# Mutating a minibinder against a bacterial protein-glutamate methylesterase

The target was a bacterial protein-glutamate methylesterase/protein-glutamine glutaminase.

Target sequence: MIPKLRILIVDDTAVYRRILTEVVESVQPDAEVSACPSGRLALARLDQAPSDLVLLDAVMPDLSGLETLRLLRARHPDTSVIMISGTTSAAASSTLDALALGALEFVRKPEGADAEASRAELRDVLRPLLRHVQTRLNLRSPVTLPPIRRDPEPAPAAAPSAPAPPQPSRRQGPRPSRFDVVAIGVSTGGPNALAEVIPNLPADLGVPVLVVQHMPPFFTASLAEHLDKTSRLRVAEAVEGEPVLPNRVYIAPGGRHMTIRRMGGPEGPPIIGLNDNPPENSCRPSVDVLFRSVAAHFGGTILGVVMTGMGSDGCEGVRAMKRQGCHVLTQTEDTCVVYGMPMAVDEAGLSDEQVPLPRLAPRIAYLVGSGRSA

Starting 72-residue minibinder: MSRRRYGWGSPAEDPADDAFNERELRDLRELLRTARPGDRPYIREEIRDLLEYMAANRAEMARRARARRRRR

Computed backbone of the complex, before any changes:
Amino acid sequence: MIPKLRILIVDDTAVYRRILTEVVESVQPDAEVSACPSGRLALARLDQAPSDLVLLDAVMPDLSGLETLRLLRARHPDTSVIMISGTTSAAASSTLDALALGALEFVRKPEGADAEASRAELRDVLRPLLRHVQTRLNLRSPVTLPPIRRDPEPAPAAAPSAPAPPQPSRRQGPRPSRFDVVAIGVSTGGPNALAEVIPNLPADLGVPVLVVQHMPPFFTASLAEHLDKTSRLRVAEAVEGEPVLPNRVYIAPGGRHMTIRRMGGPEGPPIIGLNDNPPENSCRPSVDVLFRSVAAHFGGTILGVVMTGMGSDGCEGVRAMKRQGCHVLTQTEDTCVVYGMPMAVDEAGLSDEQVPLPRLAPRIAYLVGSGRSA
Amino acid sequence: MSRRRYGWGSPAEDPADDAFNERELRDLRELLRTARPGDRPYIREEIRDLLEYMAANRAEMARRARARRRRR
């Protein structure tokens, strides 16, 4: 028997509590769902009867979402928290603070006028997160057998799928012995995954690191700020036209694509390009845009890294990088919040190594460092 | 704080809202029964606020039903 998720929804707005409850129950019909109108009542409820997951509104009167999270983490460290966040600059900053305090992820409050579109968006975002929390609960339960994982609806990808993409030509001889750039793609679960990787890279890494994390505007600036505080490398949201320098981490700004350009023509030094071209894979920034651009314009050997995230963004970009020579790491399924983006790369046969999250930073440092020795 | 924001731009006028609100009221009353003495005043306040919200929704639904009859 699979243990039932106990989910608490905390939001001071009655209609949001109802909509979130309906969405959660539609995605996970066997969950035990409760709702509270305030952080104070949520803490009282949790002290009496624990929950496995709390969906926590960032902005509430009396105790804010962040204040509630701090107390919740201290009293109930095994309870997972997902922040429910608006899209303002203040909400972005508060949400990234919550992630740093141990929230699992955030979910954007829909702002569209169409109630059914808003519910559909919430279902799509929450489904893989609820699955992840269920899996963690299954591994902790002393009275539960390991879950028999039901395959995701295979029809869109498996049963009616198009022919498998062509596999890249296999390289003869050894893998690249040195690397000139690290390019990282990540989505759902990414902020916490990046917090385990980026701070653990050495100060003298010797190459630039380019990152696409699927996030809205303002959130990527806050992400870069939080990573910078804990990292030995300088981390910043990328700025149009700035030089691409070793020992720096460039985070693509939410709402724009990040590319590599060459200053003064194709033989000039690499610089950051930002553009407002249409989304790719429903994403802007897109990992495919970055990876394709690095393959075309950086002019060196690439270490590609694809981490936790929903969807398949990055897979075609890895294919482009393989045509120019690269080495590709994918995050292992058991360490992903969502095994989507790395799965797409793995199933296409494009990953050179599958690396668990705790090993990614040392593996990156090793690969880059072993090739840079004079 | 008796003012409630009407999410998605309107009061909940759907019979499903009544069922959800009754479920929340039941849960708050159970929480009140088992709560620590220091928490009880806050739980009572939330129960009062929920009852006011439910009453406002019912009044709005009655107003709209009367308006629909007049359009005929």

One side of the target site combined small hydrophobic residues (A14, V15) with arginines (R17, R18), followed by T21 and E25. The other ran from target P37 into a helix bearing R40, L41, A44, R45 and Q48. The binder covered both with two helices and adjoining loops.

All structures and binding outcomes here were estimated computationally, and none was measured. Each mutant was built on and compared with the working design, meaning the best so far. Below, residues belong to the binder unless marked as the target's.

## R23Q and L31I

For the R23Q/L31I mutant, predicted affinity declined. In helix 1, R23 had formed a salt bridge with target E25 and a hydrogen bond to the backbone of target V33, while L31 lay against target R45. Glutamine lacks arginine's charge and reach, and isoleucine branches closer to the backbone than leucine. Either could have mattered, but the mutant gave no reliable pose to inspect.

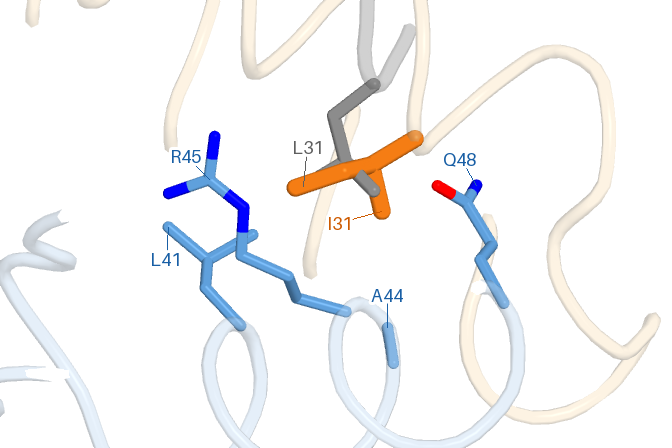
L31I beside target L41, A44, R45 and Q48, with the old side chain gray, the new one orange and target residues blue. Here and below, any dashes link polar atoms that lie close in one sampled model; the description keeps to bonds found in a majority of the models.

## R23K and E46D

Binding was modelled for R23K with E46D, and the pair hurt. Lysine kept the charge facing target E25, but not arginine's hydrogen-bonding geometry. Aspartate shortened a helix 2 side chain that had rested on target P37 and L41. The binder's placement was uncertain, though the result suggested that conserving charge was not enough at one or both positions.

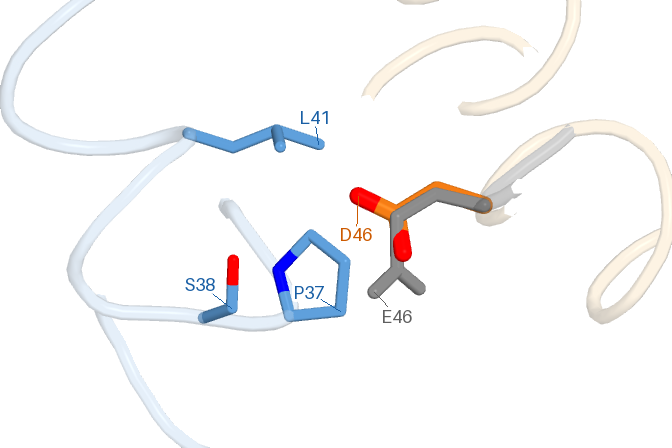
E46D laid onto the earlier pose, near target P37, S38 and L41.

## D17E and Y42L

Following D17E and Y42L, the binder was expected to bind more tightly. In helix 2, Y42 had contacted target R40, whereas leucine reached both target R40 and L41. In helix 1, D17 had formed a salt bridge with target R18, but glutamate found no lasting partner. The backbone of T34 also lost its hydrogen bond to target Q48.

Better hydrophobic packing by leucine plausibly outweighed these losses, although neither mutation was tested alone. Both entered the working design.

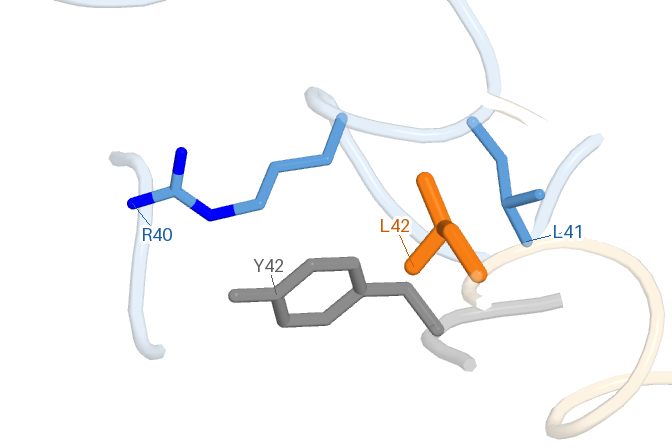
Y42L with target R40 and L41.

## F20Y, R23Q and L31I

The combination of F20Y, R23Q and L31I seemed to hurt predicted binding badly. F20 in helix 1 had nestled against target R17, R18 and T21, where an added hydroxyl might not fit. The other two mutations had already fared poorly together on the starting design, so tyrosine could not take all the blame. No dependable complex emerged.

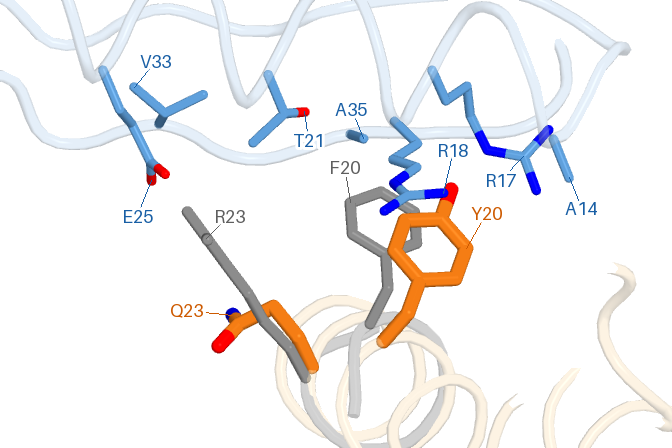
F20Y and R23Q laid onto the earlier pose, near target R17, R18, T21, E25 and V33.

## A16L and A35Y

A16L with A35Y made modelled binding much weaker. A16 in helix 1 had only grazed target R18, and A35, in the loop between the helices, had hydrogen-bonded to target Q48 through its backbone. Larger side chains may have crowded the interface or disturbed the loop, but without a trustworthy pose that remained a guess.

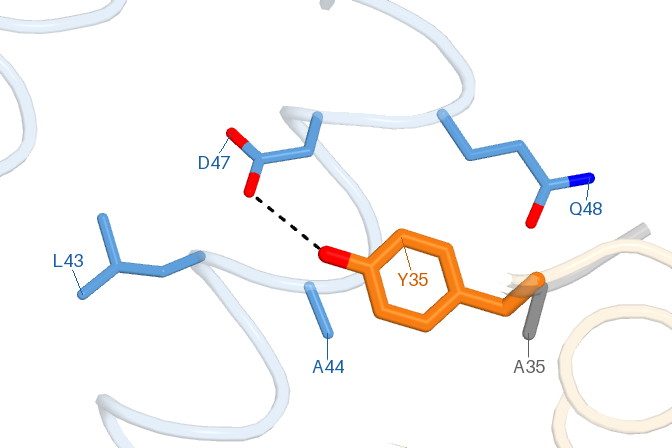
A35Y near target L43, A44, D47 and Q48.

## L31F and R36L

For predicted binding, L31F with R36L was essentially inconsequential. Phenylalanine kept leucine's contacts with target R45 and Q48 and added target L41 and A44. Loop residue R36, however, gave up a salt bridge with target D47, and its replacement merely brushed target Q48. Elsewhere, Y53 settled against target A14, while R4 and R5 lost contacts. Gains and losses may have cancelled, and neither mutation was kept.

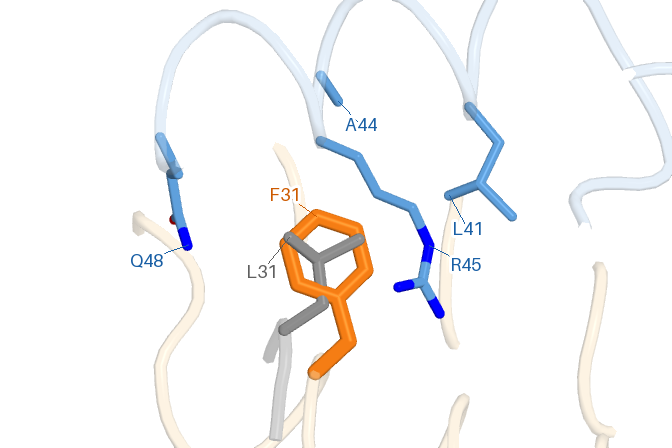
L31F with target L41, A44, R45 and Q48.

## F20I and E46Q

For the F20I/E46Q mutant, computed affinity fell sharply. Isoleucine removed a flat ring suited to lying along target R17 and R18. Glutamine preserved the length of E46 over target P37 and L41, but removed a negative charge from an arginine-rich site. The binder could not be placed with confidence, and the two effects could not be separated.

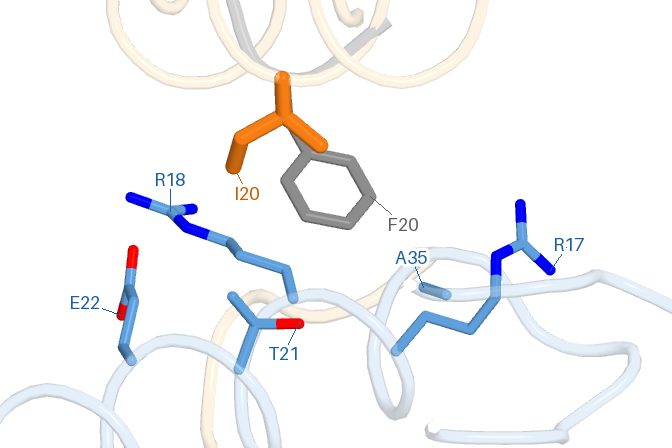
F20I laid onto the earlier pose, near target R17, R18 and T21.

## Y6L, E24K and E46L

Binding was modelled for Y6L, E24K and E46L, which together hurt it severely. Y6 in the N-terminal loop had only skimmed target A14 and R17. E24 in helix 1 had formed a salt bridge with target R17, so lysine probably turned attraction into repulsion. E46L also removed the acid beside target P37 and L41. No convincing pose was available to check this reading.

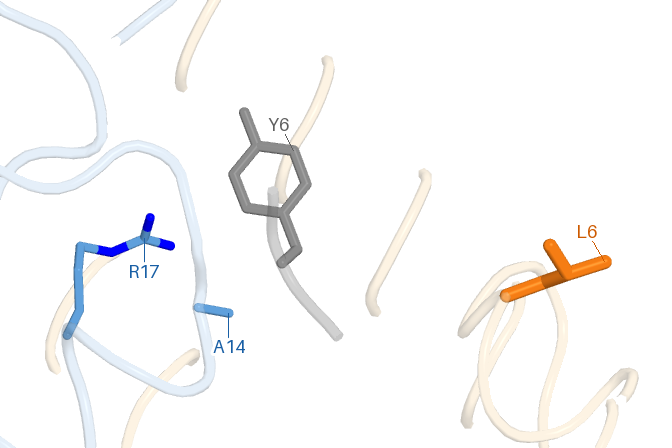
Y6L laid onto the earlier pose, near target A14 and R17.

## A35G and R36Q

Following A35G and R36Q, the binder was expected to bind far less tightly. Glycine may have loosened the loop backbone that had bonded to target Q48, and glutamine could not reproduce the salt bridge from R36 to target D47. How this mutant sat on the target was unresolved.

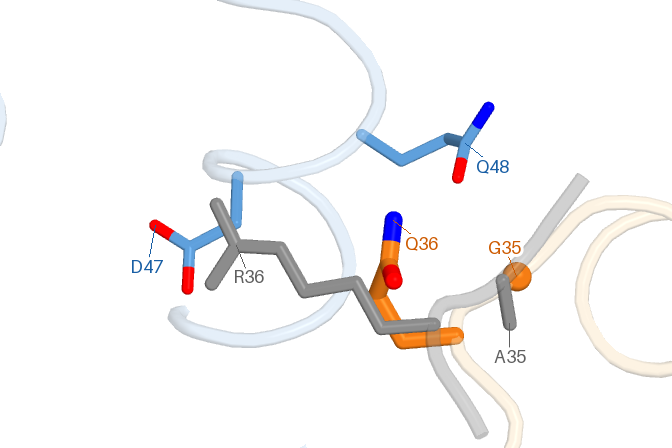
R36Q and A35G near target D47 and Q48.

## R5V, W8I and A35L

Together, R5V, W8I and A35L seemed very damaging to predicted binding. In the N-terminal loop, R5 had touched target P37 and made a backbone hydrogen bond to target R17, while W8 covered target A14, V15 and R18. Smaller, branched replacements may have covered that surface poorly. Leucine also added bulk at A35, beside target Q48. With no credible pose, the cause stayed open.

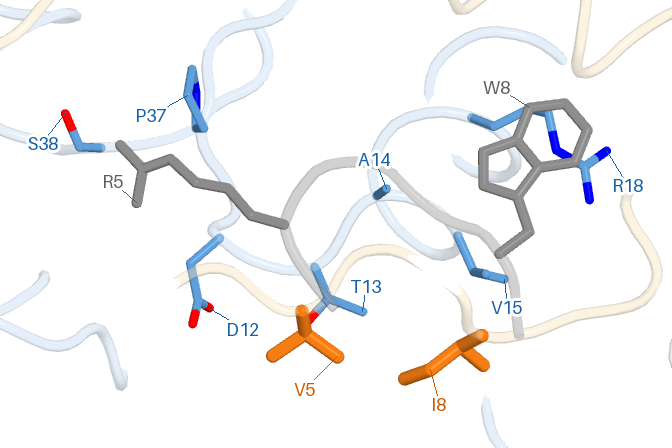
R5V and W8I near target A14, V15, R18 and P37.

## E17H, L31F and M54I

E17H, L31F and M54I made modelled binding stronger. Where E17 had lacked a stable partner, histidine lay against target A14, V15 and R18 and hydrogen-bonded to that arginine. A polar ring plausibly suited this mixed patch. F31 again spanned target L41, A44, R45 and Q48, while position 54 in helix 2 had no consistent contact before or after.

P11, E24 and Y53 gained packing against target V15, R17 and A14, respectively, and R4 and R5 lost contacts. Histidine offered a tempting explanation but was not isolated. All three mutations were carried forward.

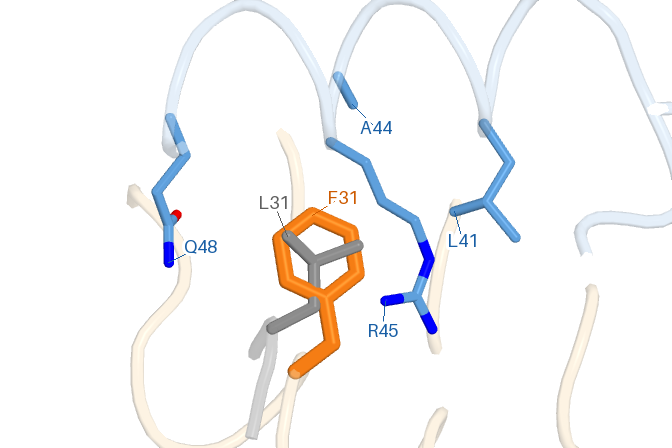
L31F against target L41, A44, R45 and Q48.

## D14F and R36N

For predicted binding, D14F with R36N was beneficial. Their own contacts did not explain why. D14 in helix 1 lost its salt bridge with target R18, and phenylalanine made no steady contact. R36 had by now only grazed target D47 and Q48, and asparagine just brushed the latter.

The benefit may have been indirect: E13 gained salt bridges with target R18 and R119, and the W8 backbone bonded to target R18, although P11 left target V15. Both mutations joined the working design.

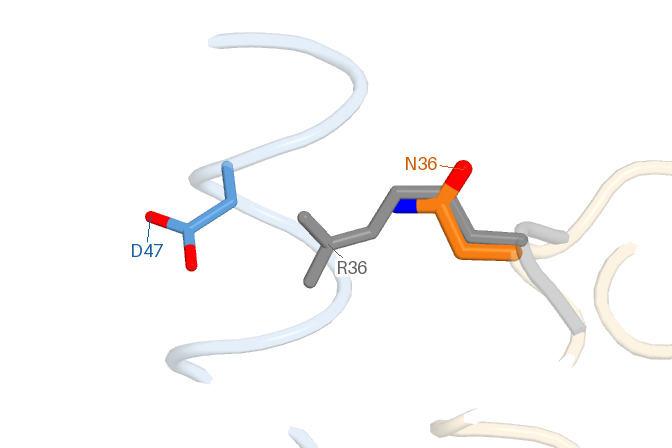
R36N near target D47.

## R5D, Y6F and E13D

For the R5D/Y6F/E13D mutant, predicted affinity declined. Neither loop position had been steadily engaged, and afterwards D5 only skimmed target T13 and V15 while F6 stayed free. In helix 1, D13 lost both salt bridges with target R18 and R119, probably because aspartate was too short. The bond from W8 to target R18 disappeared too.

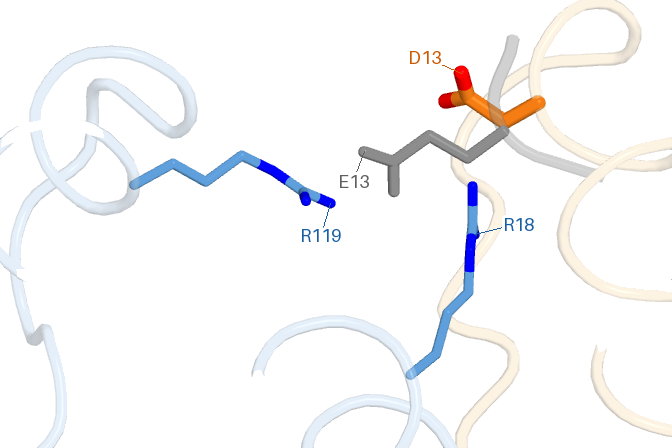
E13D with target R18 and R119.

## F14D and I43V

Binding was modelled for F14D with I43V, and the pair weakened it. Position 43 in helix 2 touched target L41 only lightly with either side chain. D14 recovered its salt bridge with target R18, but E13 lost both of its own. The pose shifted, with W8 trading its hydrogen bond for packing against target I19 and P110, and P11 returning to target V15. This suggested that D14 competed with E13, although I43V may have contributed.

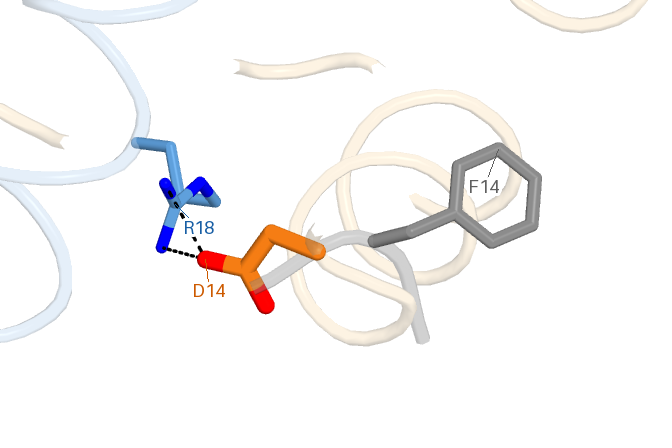
F14D with target R18.

## The final design and what the target wanted

The best design came from the D14F/R36N step and carried D14F, D17H, L31F, R36N, Y42L and M54I relative to the start. It was predicted to bind far better than the starting design, with a confidently modelled interface.

Final sequence: MSRRRYGWGSPAEFPAHDAFNERELRDLREFLRTANPGDRPLIREEIRDLLEYIAANRAEMARRARARRRRR

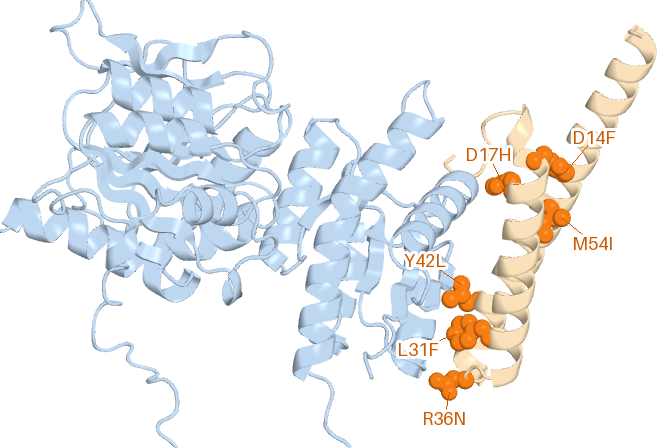
The final complex, with the target pale blue, the binder pale orange and side chains that differ from the start as orange spheres.

Along helix 1, the predictions favored long acids and rings around the target's arginines: E13 for target R18 and R119, E24 for target R17, H17 over target A14, V15 and R18, and F20 against target R17, R18 and T21. R23 supplied the positive partner for target E25.

Around target L41, they favored hydrophobic packing from F31 and L42, alongside E46. Support came from T34 at target Q48, D39 at target A44, Y53 at target A14 and the W8 backbone at target R18.

The predictions argued against shortening E13, restoring an acid at position 14, reversing the charge of E24, or replacing F20, R23, A35 or E46, even conservatively. Every mutant combined mutations, so these single-position preferences remained inferences.